# A nanobody against a rhodanese-related sulfurtransferase

The target was a rhodanese-related sulfurtransferase from *Thermophagus xiamenensis*. Its site was a largely helical surface of hydrophobic and charged side chains, bordered by loops.

Target sequence: MRNYLLLLFLIFPCLTLYAQGNLTAKQFSLFMDTCKNVVVIDVRNKEEFLEERIPGAISCENKDALFQVTDTIDKQQPILVYCNMGNRSKSALELLKNKGFKNIYQLKKGFVEWRRKGYPIVQN

Starting nanobody: QVQLQESGGGLVQAGGSLRLSCAASAAISSFDAVGWYRQAPGKERAAAAAATRDGFAAAADSVKGRFTISRDNAKNTVYLQMNSLKPEDTAVYYCAARGLNSPRWEYWGQGTQVTVSS

Folding the sequences together gives this model.
Amino acid sequence: MRNYLLLLFLIFPCLTLYAQGNLTAKQFSLFMDTCKNVVVIDVRNKEEFLEERIPGAISCENKDALFQVTDTIDKQQPILVYCNMGNRSKSALELLKNKGFKNIYQLKKGFVEWRRKGYPIVQN
Amino acid sequence: QVQLQESGGGLVQAGGSLRLSCAASAAISSFDAVGWYRQAPGKERAAAAAATRDGFAAAADSVKGRFTISRDNAKNTVYLQMNSLKPEDTAVYYCAARGLNSPRWEYWGQGTQVTVSS
Repeated sequence: MRNYLLLLFLIFPCLTLYAQGNLTAKQFSLFMDTCKNVVVIDVRNKEEFLEERIPGAISCENKDALFQVTDTIDKQQPILVYCNMGNRSKSALELLKNKGFKNIYQLKKGFVEWRRKGYPIVQN
Repeated sequence: QVQLQESGGGLVQAGGSLRLSCAASAAISSFDAVGWYRQAPGKERAAAAAATRDGFAAAADSVKGRFTISRDNAKNTVYLQMNSLKPEDTAVYYCAARGLNSPRWEYWGQGTQVTVSS
């Protein structure tokens, strides 16, 4: 019985939740497909967003836009953030963490990797 | 050509449990992701639970805490353990998989009916 419980722990990944995640494109996509209540935020400039974007993303090209959107969101609601390469989204995560958001994640390697690997996009 | 075949569906009373199985014709260890989708009457097909090959798992809010996706690589089988079943869980359940380096759910089973009576 005790060995079976240890095997279950080893079969399922650690129960420790990452409150601030750095998701691969694979994981980010799976999260979006599975959890319909996620909020996806694009922190690139508006021109980049209008040209092409992750489906359902909300444009927040600066700190004021980010807070205007996120001030209406429950602190427990999952928020997924991306930029082109992952640097600006890291800064956005820190701003949201300081505002008390609990379930915040970014796209590792950003939109460039997402597009290169063929994940869904919307284009104008 | 990968084939997925579901089994374990049926009629169950509310509060009960079922375990769905999905047998794959190819090694499931090579899939980028595996998942279970469901389609209730009059609704669009939606994800219930899914997992990446590296163990990242997610579940729809409506089933979180009640449904658990797992796999047995030796048996080439993906499972969905469904506990505390509710009438709103009544649906056709589909096994799905993303191939190696694929961003899309390429492979789908034919589905198995789960009916939860009150």

Residues are numbered sequentially along each chain, not by an antibody scheme. Nothing was measured: all structures were computed, and each effect on binding was judged from the predicted interface.

In the starting complex, the binder's Ala50, Thr52, Phe56 and Trp105 gathered around target Leu30, while its Ala47 and Ala58 lay against target Thr34. Salt bridges joined binder Asp32 to target Lys26 and binder Arg98 to target Asp33.

## CDR3 and CDR1

With S102L in CDR3, the complex was predicted to form less readily, and the mutation was dropped. Neither serine nor leucine made steady contact with the target, so although the binder shifted, direct contacts did not explain the loss.

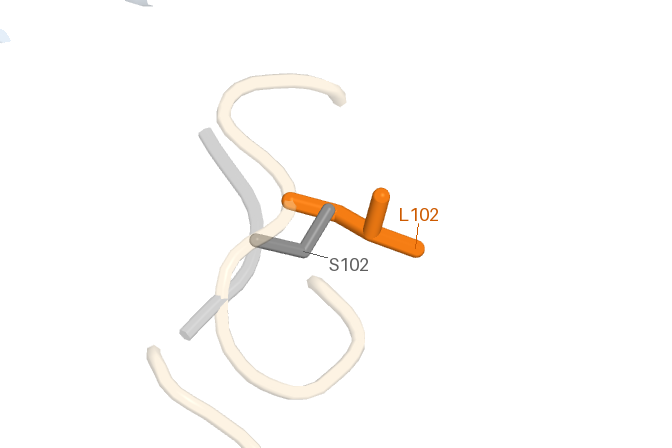
S102L, with the old side chain gray and the new one orange; target residues, blue in other close-ups, were too distant to draw. Throughout, dashed lines are the polar contacts of just the one model drawn; only those that persist from model to model count as bonds in the text.

The predicted interaction between the target and the V34N+P103T mutant benefited, making it the best design so far. Binder position 34 had no steady target contact before or after. Pro103 had rested on target Gly118 and Tyr119, whereas Thr103 kept only Tyr119, and the binder repositioned. The gain could not be assigned to either mutation alone.

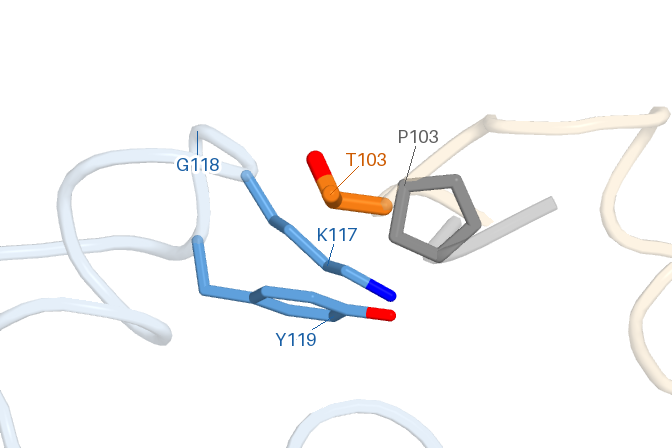
P103T beside target Lys117, Gly118 and Tyr119.

Once L100R was made, the modelled interaction remained about the same, and Leu100 stayed. Neither side chain engaged the target steadily. Binder Asp61 lost its hydrogen bond to target Asn37, apparently at little cost.

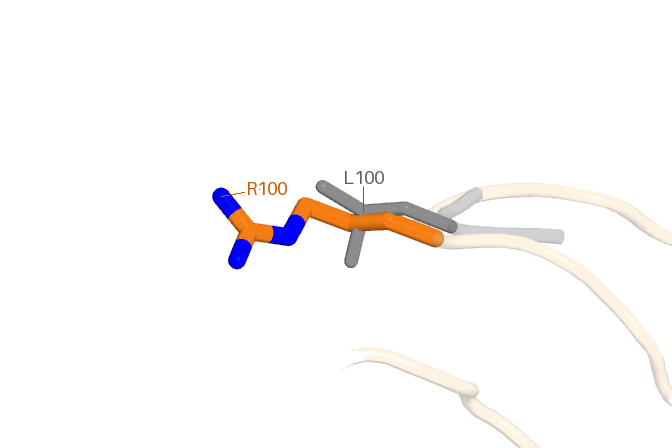
L100R, with no target residue near enough to draw.

## CDR2 and CDR3 along the helical face

When introduced together, A58V+R98I+W105Y improved predicted binding, and all three were carried forward. Val58 kept alanine's contact with target Thr34 and also reached Phe31, a suitable partner for a small hydrophobic branch. Ile98 gave up arginine's bonds to target Ser29 and Asp33 and only grazed Lys26 and Leu30. Tyr105 stayed on target Leu30 without tryptophan's hydrogen bond to Asp33.

Elsewhere, the backbone of binder Ser102 gained a hydrogen bond to target Lys26, and binder Arg53 no longer lay near that lysine's like charge. Binder Thr52 and Phe56 lost their packing against Leu30. This mutant alone did not show which change mattered.

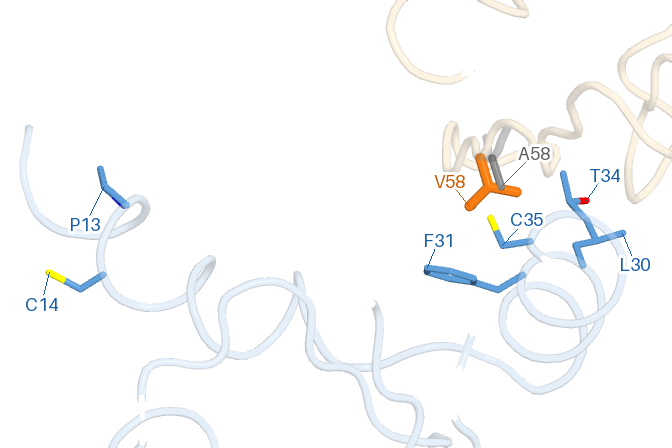
A58V among target Leu30, Phe31, Thr34 and Cys35.

When the binder underwent V58W, its complex was expected to form far less readily. Valine had fitted against target Phe31 and Thr34, but the mutant could not be placed reliably on the target. The indole ring was probably too large for that space, and valine was retained.

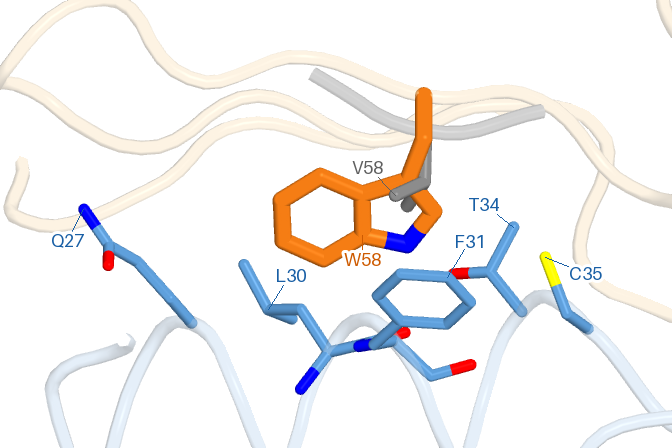
V58W laid onto the earlier pose, near target Leu30, Phe31 and Thr34.

The computed interaction was essentially unaffected by L100R, now made in the best design so far. Position 100 again lacked a steady target partner, which may explain its indifference to charge. The mutation was not kept.

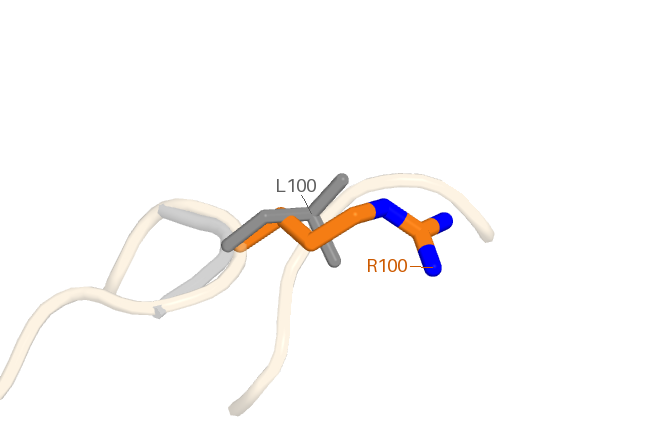
L100R, with the old binder laid onto the new pose and no target residue close enough to show.

Once A50L+V58W was made, the predicted interaction was severely undermined, and the pair was discarded. Ala50 had touched target Leu30, and Val58 target Phe31 and Thr34, but no dependable arrangement emerged for the mutant. Since V58W alone had done similar harm, the effect of Leu50 remained unknown.

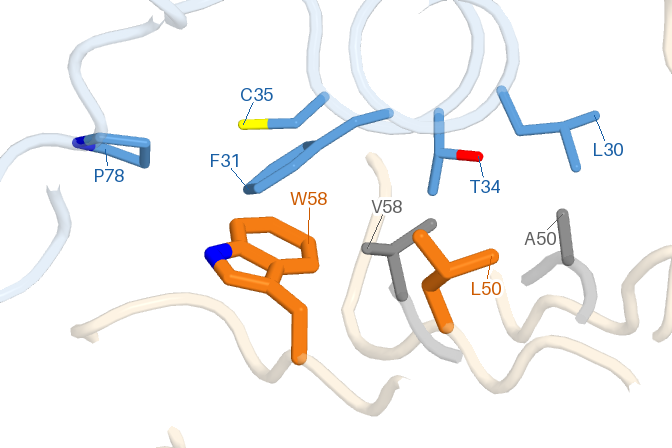
A50L+V58W near target Leu30, Phe31 and Thr34.

Introducing A59V+Y105N greatly impaired modelled binding, and neither mutation was kept. Position 59 only brushed target Thr34 and Cys35 with either side chain, whereas Asn105 lost tyrosine's contact with target Leu30. Removing the aromatic ring from that leucine seemed the likelier cause, though it was not tested alone.

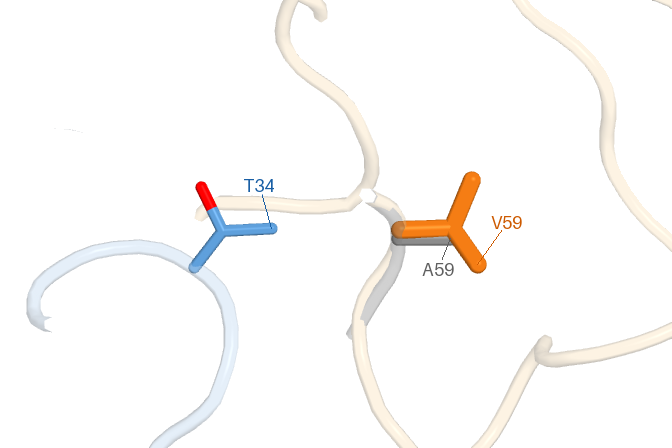
A59V beside target Thr34.

With A50F+T52Y, the complex was predicted to form far less readily, and the mutant was set aside. Phe50 still met target Leu30. Thr52 had lain on target Lys26, but Tyr52 spread across Leu23, Gln27, Leu30 and Phe31, hydrogen bonding to the backbones of Gln27 and Phe31. The binder moved: its Phe56 left Gln27, and its Asp32 abandoned Lys26 for target Thr24 and Gln27. The added bulk may have displaced better contacts than it created.

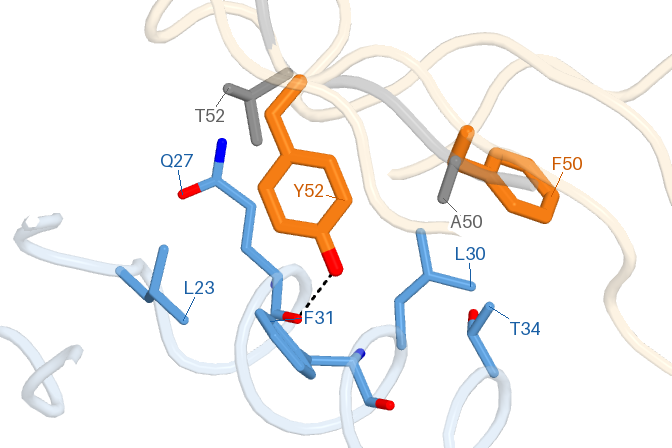
A50F+T52Y near target Leu23, Gln27, Leu30 and Phe31, with the old binder laid onto the new pose.

## Around target Lys26 and Asp33

The predicted interaction between the target and the D32Y mutant suffered greatly. Tyrosine still lay against target Lys26 but could not replace aspartate's salt bridge, suggesting that the negative charge mattered more than contact alone. Asp32 stayed.

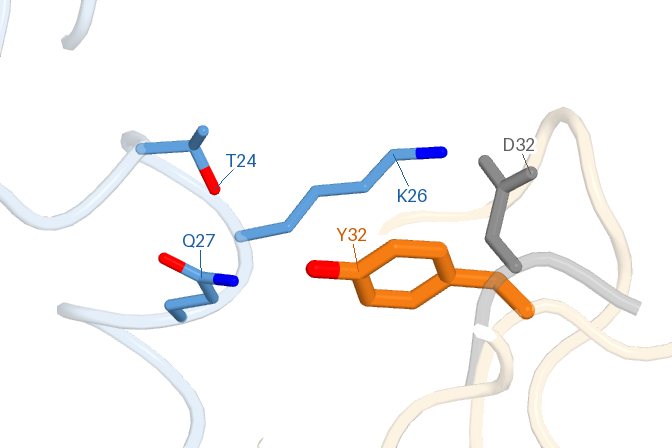
D32Y beside target Thr24, Lys26 and Gln27.

Once I98R+Y105W restored two starting residues, the modelled interaction was weakened. Arg98 regained its hydrogen bond to target Ser29 and salt bridge with Asp33. Trp105 covered target Leu30, as Val58 now did too, but binder Ser102 lost its backbone bond to Lys26, perhaps the more valuable link. With Val58 present, Ile98 and Tyr105 were thus favored as a pair, and both remained.

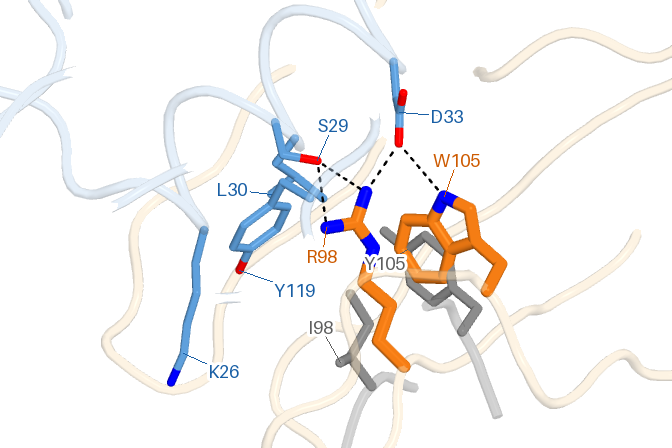
I98R+Y105W near target Lys26, Ser29, Leu30 and Asp33.

When introduced into the binder, D32W+A50S impaired predicted binding and was not adopted. Trp32 touched target Lys26 without a salt bridge, and Ser102's backbone bond to that lysine disappeared. Ser50 kept target Leu30 and added a hydrogen bond to Thr34, while binder Ala33 reached Leu30. As with D32Y, the missing charge was a plausible cause, although the two mutations were not separated.

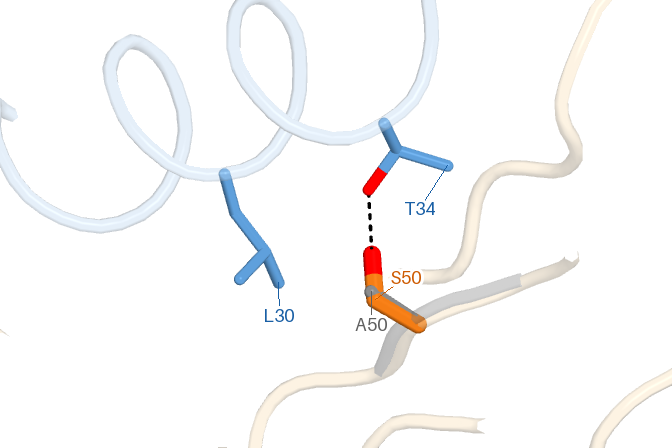
A50S beside target Leu30 and Thr34, with the old binder laid onto the new pose.

## CDR2 and the contact with target Tyr119

After F56P+T103V, the complex was expected to form far less readily, and the pair was dropped. Phe56 had covered target Leu23 and Gln27, and Thr103 target Tyr119, but the mutant had no reliable placement. Proline removed an aromatic surface and may have distorted CDR2, though Val103 could also have contributed.

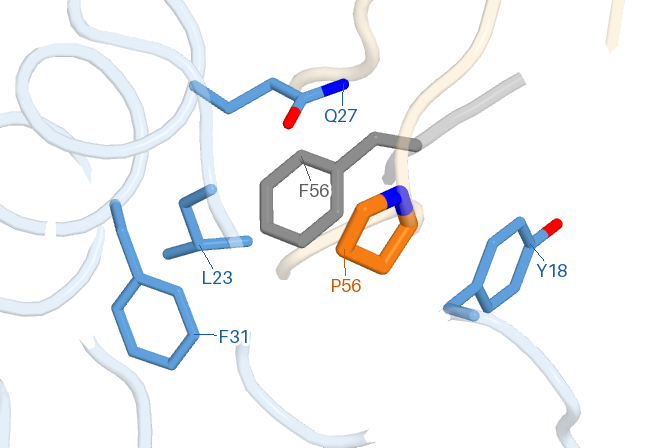
F56P near target Leu23, Gln27 and Phe31.

The computed interaction benefited from A57T, and this mutant became the best design so far. Neither alanine nor threonine touched the target steadily, so the contacts left the gain unexplained.

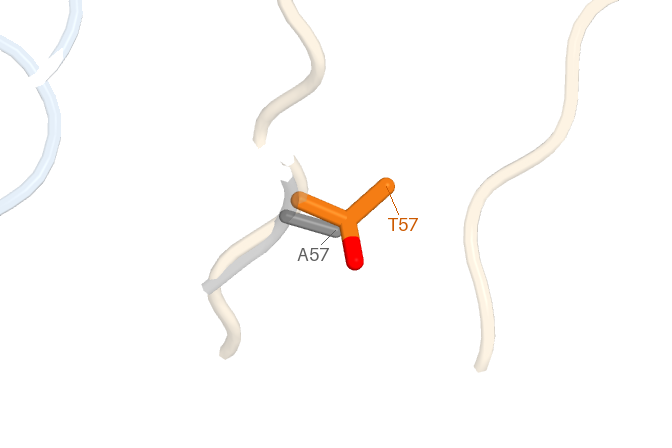
A57T, with no target residue within drawing distance.

Once T52Y+I98V+T103L was made, the predicted interaction was severely undermined, and none of the three was kept. Thr52 and Ile98 had only skimmed the target around Lys26 and Leu30, while Thr103 rested on Tyr119. The mutant's position was too uncertain to assign contacts. Tyr52 had appeared in another large loss, making it a suspect, but it was never isolated.

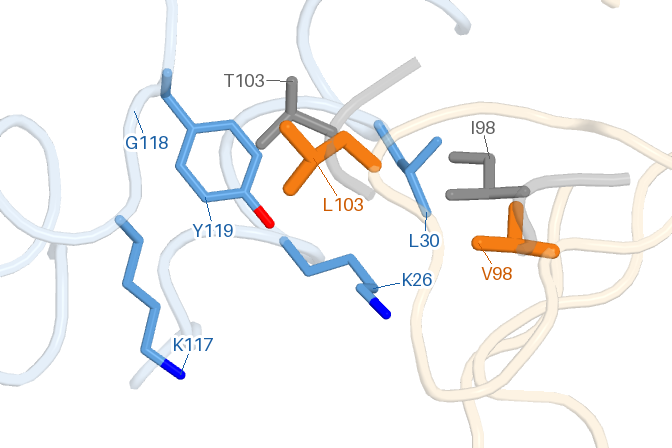
I98V+T103L near target Lys26, Leu30 and Tyr119.

## The interface as a whole

The best design overall carried V34N+A57T+A58V+R98I+P103T+W105Y. Its interface was modelled with confidence, and its predicted binding was far better than at the start.

Final nanobody: QVQLQESGGGLVQAGGSLRLSCAASAAISSFDANGWYRQAPGKERAAAAAATRDGFTVAADSVKGRFTISRDNAKNTVYLQMNSLKPEDTAVYYCAAIGLNSTRYEYWGQGTQVTVSS

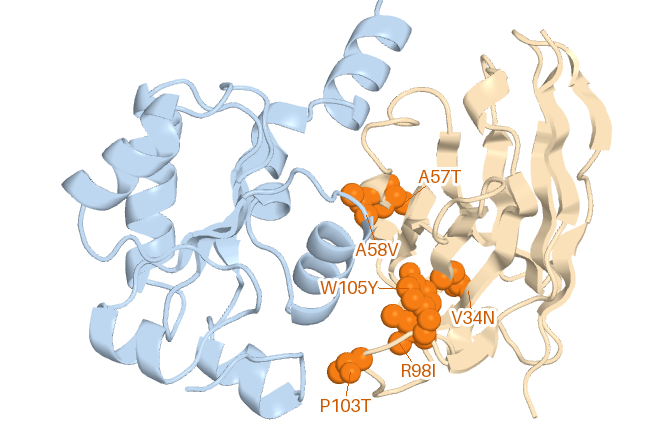
The final complex, with the target pale blue, the binder pale orange and side chains that differ from the start as orange spheres.

The predictions favored a binder that met target Lys26 with an acidic side chain at position 32 and a backbone hydrogen bond from Ser102. Along the helical face, they favored small Ala50 and aromatic Tyr105 on target Leu30, compact Val58 on Phe31 and Thr34, and Phe56 on Leu23 and Gln27, though several of these were varied only in combination. Ile98 with Tyr105 was preferred to Arg98 with Trp105, despite the forfeited salt bridge. Binder Thr103 on target Tyr119, Ala47 on Thr34, and hydrogen bonds from binder Tyr37, Asp54 and Asp61 to target Asp33, Gln27 and Asn37, respectively, completed the interface.

The predictions argued most directly against replacing Asp32 with an aromatic residue and against tryptophan at position 58. With less certain attribution, they also disfavored bulky residues at 50 and 52, proline at 56 and loss of the ring at 105.